Redesigning a nanobody against an FCP1 homology domain protein

The target is an FCP1 homology domain-containing protein from Neisseriaceae.

Target sequence: MLLFLDFDGVLHSAYAFRQEQMFSQVPLFERFFRQPENARIQFVISSTWRHGRDLAALRRPFSPDIAQRIIGKTPEHVATSPIAPREQEILCYLADNLIPNEPWLALDDARSYFHHHSQRVHFCAADTGLTERDLPALAQLIARIRSHDSAA

Starting nanobody, numbered sequentially along the chain: QVQLVETGGGLVQPGGSLRLSCTASGYTSIDITSNWVRQAPGKGLEWLSGIRYDGNEKYYVDSVKGRFTISRDNAKNTLYLQMNSLQPDDTAVYFCARRFGDEETGEFIYYWGQGTQVTVSS

Structure prediction before any mutation:
Amino acid sequence: MLLFLDFDGVLHSAYAFRQEQMFSQVPLFERFFRQPENARIQFVISSTWRHGRDLAALRRPFSPDIAQRIIGKTPEHVATSPIAPREQEILCYLADNLIPNEPWLALDDARSYFHHHSQRVHFCAADTGLTERDLPALAQLIARIRSHDSAA
Amino acid sequence: QVQLVETGGGLVQPGGSLRLSCTASGYTSIDITSNWVRQAPGKGLEWLSGIRYDGNEKYYVDSVKGRFTISRDNAKNTLYLQMNSLQPDDTAVYFCARRFGDEETGEFIYYWGQGTQVTVSS
């Protein structure tokens, strides 16, 4: 199972305007994904932070055990329409890696980047990023995708 | 080196309008998130508005919502703030805070302009 990970509005507030405000929610993110039921989930960076950066740079904010689970980034400049541009990039990553049926979800704050009816995305509040209040819904989404995609 | 220059400040009467501009030079890599921030006399920094690089996501503090409009022109690497219905409480130095990639470290770093003064007075 792959989680497509945004940075802004997830790992810190999308309203961050100072360097010290960045990555404030990484400890919560790491705690959640260290739980045994989530330990097999691998991460792919879908954030604009991936532009012109290698995986080593994208891994730097994370602890080593979580950093090793960041296995790639979505391709840039693949969207040919304004509709769901980040979802298009995600689907292109799966196709490019020959895994179109891989169970996946996204963790993001920007609803305009996904199809309106998408059922694979947990949206954080942009002004806070990921908080404790998100975790029950995120856990339910992971469980639903694990069950549904195994049955297909 | 990235440099940010704010323009468009000045003296305006209550109810008036101003358009602030913030033009980046030095690095022209994609800035991820761009913000307007102000500092009123004797007060701390107040975040006002933010915009994503593609212009699709715009954010405002409640006190300016409906009066201020953020926009960007990526071809000119310029961030704008249209300010309408200005009141004396809007008197402040207005800064842009924009995040660009650093060539040496590969990290995104916030850069700040020197600010532009907005004074709303009768």
């Amino acid at each position: 199972m792959l989680l497509f990970l945004d940075f802004d509005g997830v790992l810190h507030s999308a309203y961050a305007f100072r360097q010290e405000q960045m990555f404030s929610q990484v400890p919560l993110f790491e705690r959640f994904f260290r739980q045994p039921e989530n330990a097999r989930i691998q991460f792919v960076i879908s954030s604009t932070w991936r532009h012109g950066r290698d995986l080593a740079a994208l891994r730097r904010p994370f602890s080593p055990d979580i950093a090793q689970r960041i296995i790639g980034k979505t391709p840039e400049h693949v969207a040919t329409s304004p509709i769901a541009p980040r979802e298009q990039e995600i689907l292109c990553y799966l196709a490019d890696n020959l895994i179109p049926n891989e169970p996946w979800l996204a963790l993001d704050d920007a609803r305009s980047y996904f199809h309106h009816h998408s059922q694979r995305v947990h949206f954080c509040a942009a002004d806070t990023g990921l908080t404790e209040r998100d975790l029950p819904a995120l856990a339910q989404l992971i469980a639903r995708i694990r069950s549904h995609d195994s049955a297909a | 080196q990235v440099q940010l220059v704010e323009t468009g400040g000045g003296l305006v009467q209550p109810g008036g309008s101003l358009r602030l501009s913030c033009t980046a030079s030095g690095y022209t890599s994609i800035d991820i998130t761009s913000n307007w921030v102000r500092q009123a006399p004797g007060k701390g920094l107040e975040w006002l508005s933010g915009i994503r690089y593609d212009g699709n996501e715009k954010y405002y503090v409640d006190s300016v919502k409906g009066r201020f409009t953020i926009s960007r022109d990526n071809a000119k690497n310029t961030l704008y703030l249209q300010m309408n219905s200005l009141q004396p409480d809007d008197t402040a130095v207005y800064f842009c805070a924009r995040r660009f990639g650093d060539e040496e470290t590969g990290e995104f770093i916030y850069y700040w302009g020197q600010g532009t003064q907005v004074t709303v007075s009768s």

Every structure and binding outcome here is computed, not measured.

Problem: In the binder's CDR2, Arg52 forms a salt bridge with target Asp109 and a hydrogen bond to the Asp8 backbone, while binder Asp54 hydrogen-bonds to target Tyr113. What do Arg52Asn and Asp54Asn do together?

Solution: Predicted binding is sharply reduced, and the starting design remains the current lead. The mutant has no reliable modelled pose, so contacts cannot show which replacement is responsible.

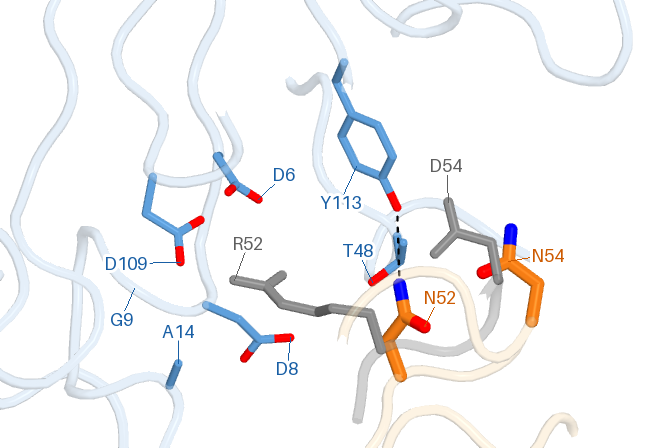
Arg52Asn and Asp54Asn, with old side chains gray, new ones orange, and target residues including Asp8, Asp109 and Tyr113 blue. The close-ups each come from a single predicted structure, whose polar contacts are dashed; only those that persist from model to model count as bonds in the text.

Problem: Binder Thr33 in CDR1 only grazes target Asp8 and Ala14, and Phe108 in CDR3 rests against target Trp49 and Arg53. What happens with Thr33Arg and Phe108Trp?

Solution: Predicted affinity is higher, and this mutant becomes the current lead. Arg33 forms a salt bridge with target Asp8 and hydrogen-bonds to the Ala14 backbone. Binder Trp108 adds contact with target His51 and a hydrogen bond to the Trp49 backbone. Either could help, since both larger side chains bring donors within reach of target oxygens.

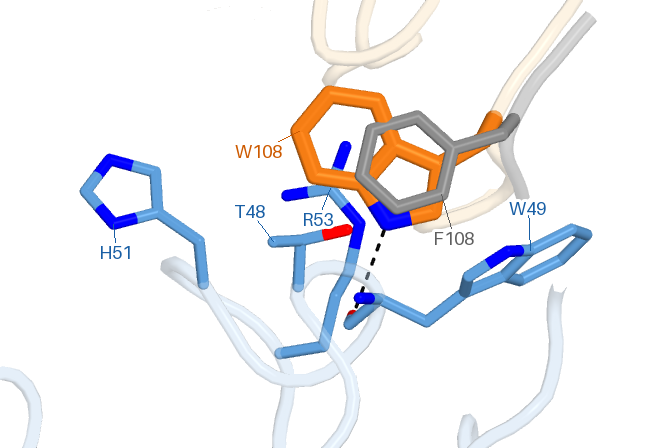
Phe108Trp beside target Trp49, His51 and Arg53.

Problem: Binder Arg33 pairs with target Asp8, and Glu107 in CDR3 with target Arg60. Tyr59 in CDR2 touches target Ala14, Tyr15 and Ala126 and hydrogen-bonds to Asp109. How do Arg33Ile, Tyr59Gln and Glu107Arg fare?

Solution: Predicted affinity is much lower, and the current lead stays. No dependable pose emerges. Removing the charge that faces target Asp8 may contribute, but the three effects cannot be separated.

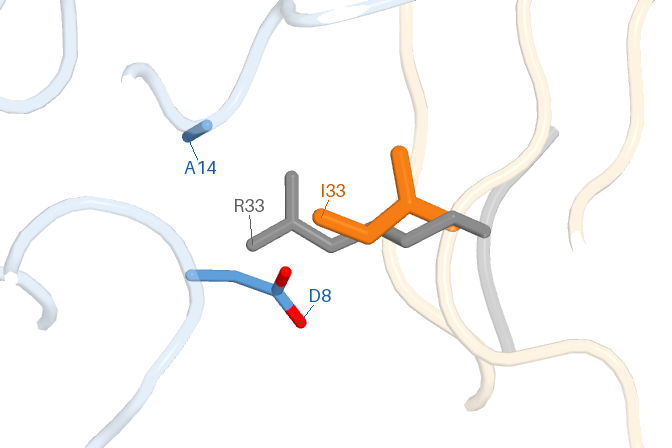
Arg33Ile beside target Asp8 and Ala14.

Problem: Binder Tyr59 hydrogen-bonds to target Asp109, the backbone of Gly106 in CDR3 bonds to target Arg53, and binder Trp108 lies against target Trp49, His51 and Arg53. What about Tyr59Leu, Gly106Gln and Trp108Tyr?

Solution: Predicted binding is reduced, so none is kept. Gln106 preserves the backbone bond and Tyr108 still meets target Trp49 and Arg53, but binder Leu59 touches only target Tyr15. Binder Arg52 also loses its salt bridge to target Asp109. Thinner contact around position 59 is one plausible cause.

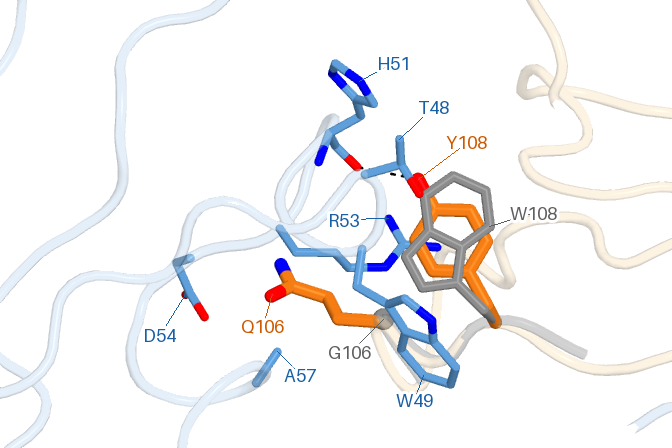
Trp108Tyr and Gly106Gln near target Trp49, His51 and Arg53.

Problem: In CDR3, Arg99 pairs with target Asp8 and, like binder Trp108, leans on target Trp49. Binder Tyr110 hydrogen-bonds to the target's Ala16 backbone and touches Phe17, Arg18 and Met22. What follows from Arg99Leu, Trp108Ile and Tyr110Phe?

Solution: Predicted binding is improved, and all three join the current lead. Leu99 keeps contact with target Trp49, Ile108 reaches target Met22 and Phe23, and Phe110 covers target Phe17, Arg18, Gln19 and Met22. This largely hydrophobic patch probably suits nonpolar side chains, while binder Arg33 and Arg52 balance the charge of target Asp8. No single replacement can take the credit.

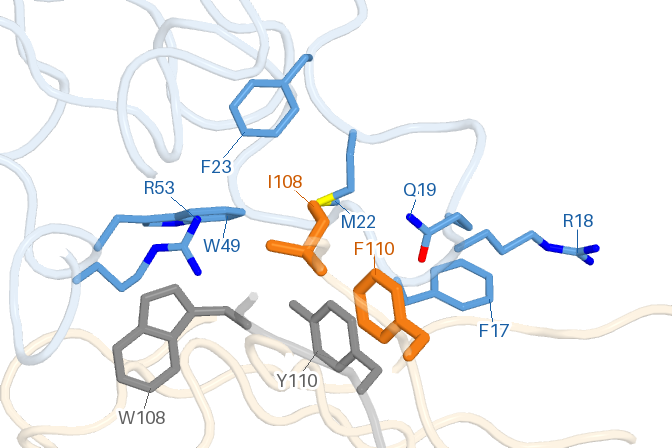
Tyr110Phe and Trp108Ile among target Phe17, Met22, Phe23 and Trp49.

Problem: Tyr53 in CDR2 touches target Thr48 and hydrogen-bonds to His51 and Glu76, while binder Gly106 now only brushes target Arg53 and Arg60. Do Tyr53Thr and Gly106His make a difference?

Solution: Predicted binding is essentially unchanged, and neither is carried forward. Thr53 retains only contact with target His51, while His106 meets target Ala56 and Ala57. The loss and gain may cancel, or both may be minor.

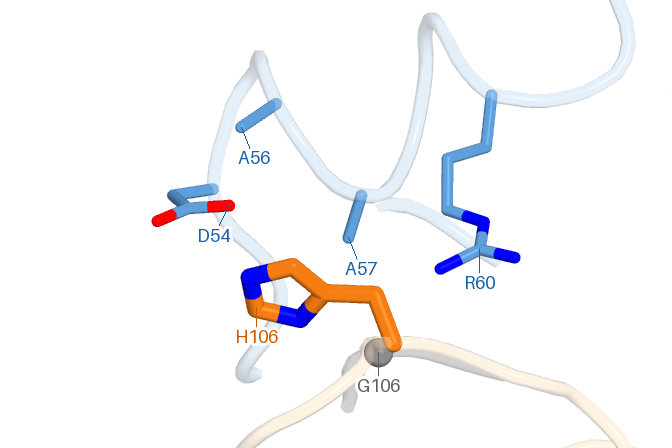
Gly106His near target Ala56, Ala57 and Arg60.

Problem: Binder Ile108 and Phe110 both touch target Met22 and use their backbones to hydrogen-bond to target Gln19. How does the design respond to Ile108Val and Phe110Pro?

Solution: The mutant has lower predicted affinity and is set aside. Val108 reaches only target Trp49, Pro110 loses target Phe17 and Met22, and both backbone bonds disappear. Smaller side chains probably leave this patch underfilled, and proline has no backbone NH to donate.

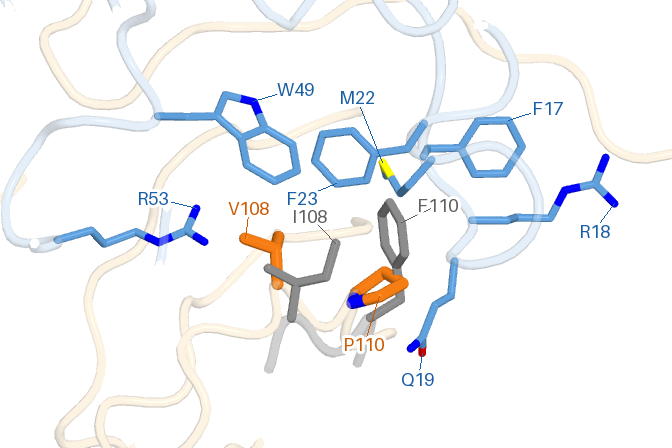
Phe110Pro and Ile108Val with target Phe17, Gln19, Met22 and Trp49.

Problem: Ile32 in CDR1 sits against target Trp49 and Arg53. Binder Arg33 bonds to target Asp8, His12, Ala14 and Ala16, and binder Phe110 covers the target's Phe17 loop. What comes of Ile32Tyr, Arg33Val and Phe110Leu?

Solution: The current lead holds, as predicted binding is reduced. Tyr32 gains a hydrogen bond to the target's His51 backbone, but Val33 touches only target Trp49, and Leu110 loses target Phe17 and Met22. The missing polar network and aromatic ring are both plausible causes.

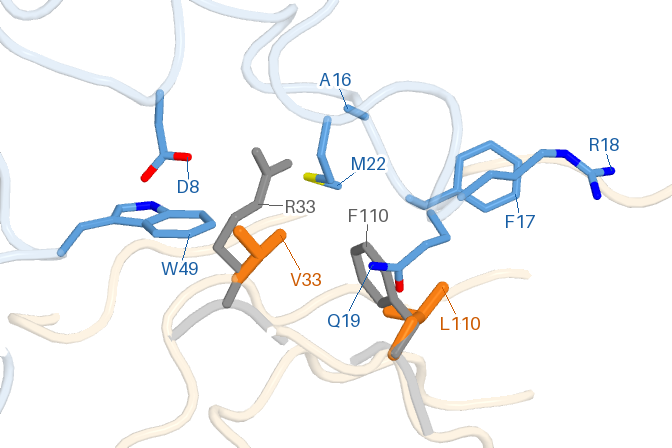
Arg33Val and Phe110Leu with target Asp8, Phe17, Met22 and Trp49.

Problem: Binder Glu107 has no consistent target contact in the current lead. What does shortening it through Glu107Asp do?

Solution: It leaves predicted binding about unchanged, so Glu107 stays. Asp107 forms a salt bridge with target Arg60, but the attraction may only just repay the cost of taking both charges away from water.

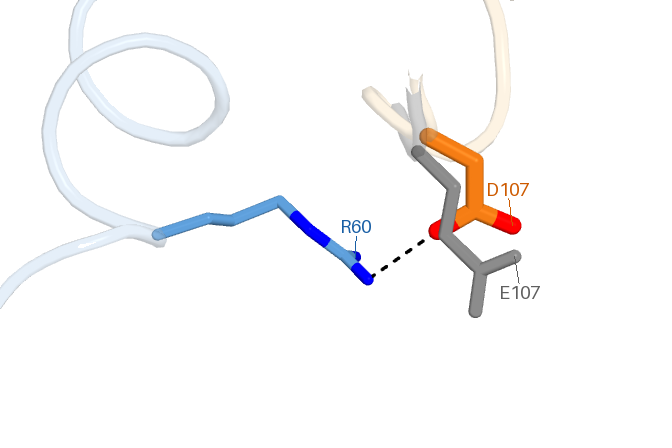
Glu107Asp beside target Arg60.

Problem: In CDR3, Gly101 skims target Arg53, Ile109 skims target Gln19, and Ile108 nestles against target Met22, Phe23 and Trp49. What is the effect of Gly101Phe, Ile108Tyr and Ile109Tyr?

Solution: Predicted affinity is about the same, and the current lead is retained. Phe101 meets target Ala57, while Tyr109 remains barely engaged. Tyr108 trades target Met22 for Pro61 and a hydrogen bond to the Ala57 backbone. The added bulk seems to shift contacts without improving the fit.

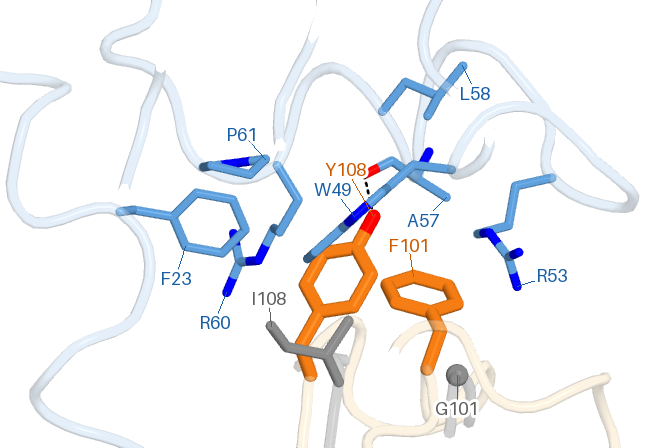
Ile108Tyr and Gly101Phe near target Phe23, Trp49, Ala57 and Pro61.

Problem: The backbone of Thr105 in CDR3 hydrogen-bonds to target Arg60. Does Thr105Ser matter?

Solution: Predicted affinity is lower, so threonine is kept. Ser105 has no stable target contact, and binder Ile32 loses its contact with target Arg53. Threonine's branched side chain may help hold the loop in a shape that fits the target.

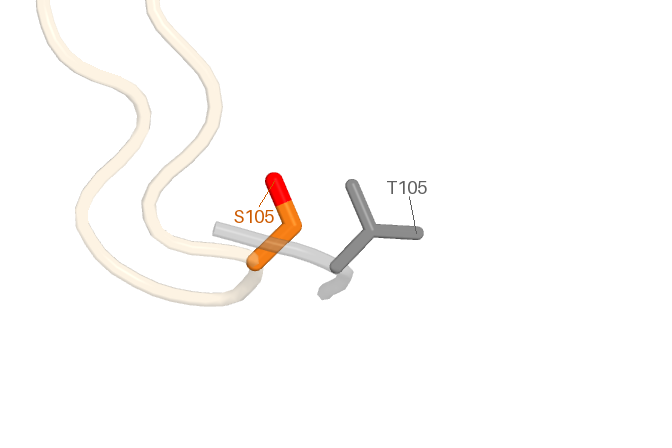
Thr105Ser, with no target residue close enough to be drawn.

Problem: Binder Ile32 contacts target Trp49 and Arg53, and binder Phe110 spans target Phe17, Arg18, Gln19 and Met22. Where do Ile32Phe and Phe110Asn take the design?

Solution: Predicted binding is greatly reduced, and both are dropped. Phe32 keeps the same partners, while Asn110 makes only a hydrogen bond to the target's Phe17 backbone. A small amide is probably a poor substitute for the ring, although the bulkier residue at 32 could also be responsible.

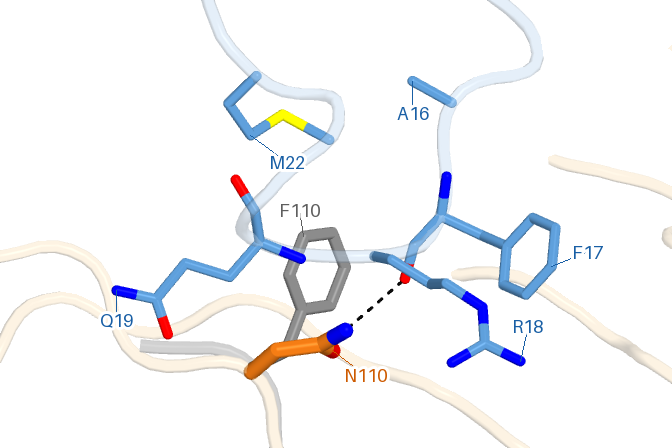
Phe110Asn beside target Phe17, Arg18, Gln19 and Met22.

Problem: Asn56 in CDR2 makes only glancing contact with target Tyr113. What does Asn56Tyr change?

Solution: Predicted binding is effectively unchanged, and the replacement is not adopted. Tyr56 hardly engages target Tyr113 either, suggesting that this position lies at the edge of the interface.

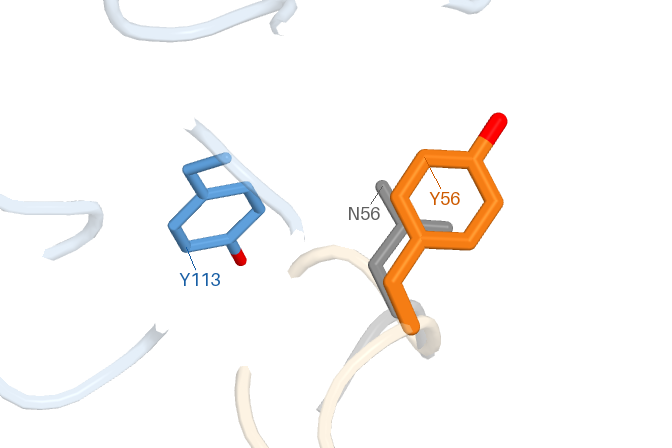
Asn56Tyr near target Tyr113.

Problem: Binder Arg52 now lies against target Asp8 and forms a salt bridge with it. What happens with Arg52Ser?

Solution: Predicted affinity is much higher, making this mutant the current lead. Ser52 touches target Thr48, and Ile30 in CDR1 gains contact with target Arg53. Binder Glu57 also ends up near the like charges of target Asp6 and Asp8, so the contacts do not fully explain the gain. With binder Arg33 already paired to target Asp8, a second arginine may have crowded the site. The earlier Arg52Asn mutant lacked Arg33 and also changed Asp54.

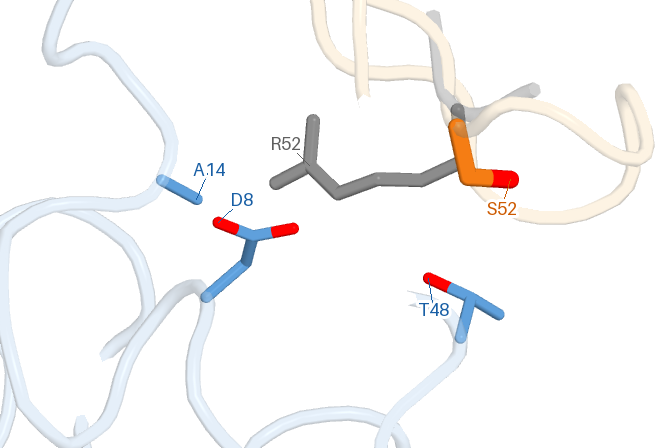
Arg52Ser among target Asp8, Ala14 and Thr48.

Problem: Binder Ile32 still rests on target Trp49 and Arg53. What does Ile32Phe do alone?

Solution: Predicted binding is strongly reduced, and isoleucine stays. Phe32 touches the same residues, though binder Ile108 loses target Met22. That small change hardly explains so large a drop. Perhaps the rigid ring fits poorly and disturbs nearby packing.

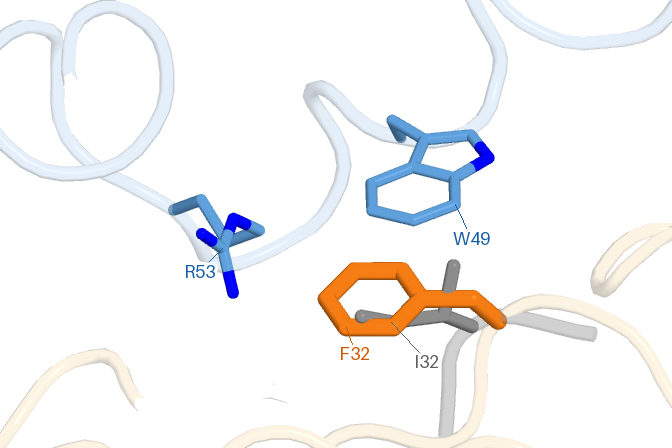
Ile32Phe against target Trp49 and Arg53.

Problem: The binder's Thr105 backbone bonds to target Arg60, while its Phe110 covers the target's Phe17 loop and makes a backbone bond to Gln19. How do Thr105Asn and Phe110Tyr fare?

Solution: This pair has far lower predicted affinity and is not kept. Asn105 preserves its backbone bond. Tyr110 keeps the ring contacts and bonds to the target's Ala16 backbone, but loses the bond to Gln19. The hydroxyl may shift the loop, or asparagine may support it less well than threonine.

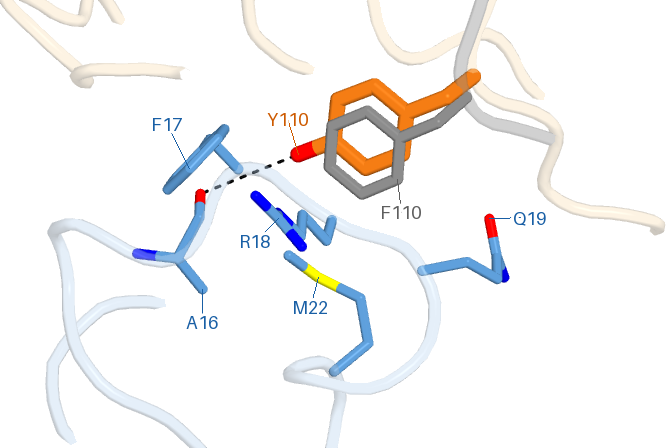
Phe110Tyr beside target Ala16, Phe17, Gln19 and Met22.

The best design overall carries Thr33Arg, Arg52Ser, Arg99Leu, Phe108Ile and Tyr110Phe, and its predicted binding is greatly improved over the start.

Final sequence: QVQLVETGGGLVQPGGSLRLSCTASGYTSIDIRSNWVRQAPGKGLEWLSGISYDGNEKYYVDSVKGRFTISRDNAKNTLYLQMNSLQPDDTAVYFCARLFGDEETGEIIFYWGQGTQVTVSS

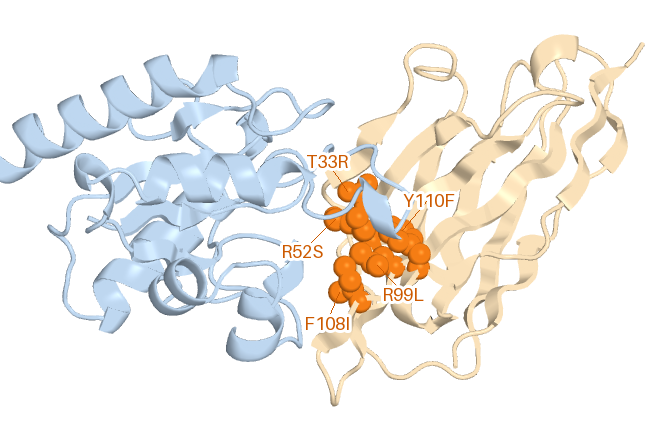
The final complex, with the target pale blue, the binder pale orange and side chains that differ from the start as orange spheres.

The predictions favor a binder that meets target Asp8 with an arginine at position 33, accompanied by a small serine at 52. In CDR3 they favor nonpolar side chains: Leu99 on target Trp49, a residue at 108 large enough to reach target Phe23, and phenylalanine at 110 across the target's Phe17 loop. Binder positions 108 and 110 also make backbone bonds to target Gln19. Most of these preferences come from combined replacements, whereas Ser52, Ile32 and Thr105 each have support from a single change.

In the modelled complex, binder Tyr59 covers target Ala14 and Tyr15, while binder Asn35 and framework residues Val37, Leu45, Trp47 and Trp112 surround target Phe17, though that cluster is never varied. The predictions argue against an aromatic ring at binder position 32, serine at 105, and combinations that give up Arg33 or Phe110. They show no clear benefit from extra bulk at the binder's lightly engaged positions 56, 101 and 109, or from a new salt bridge at 107.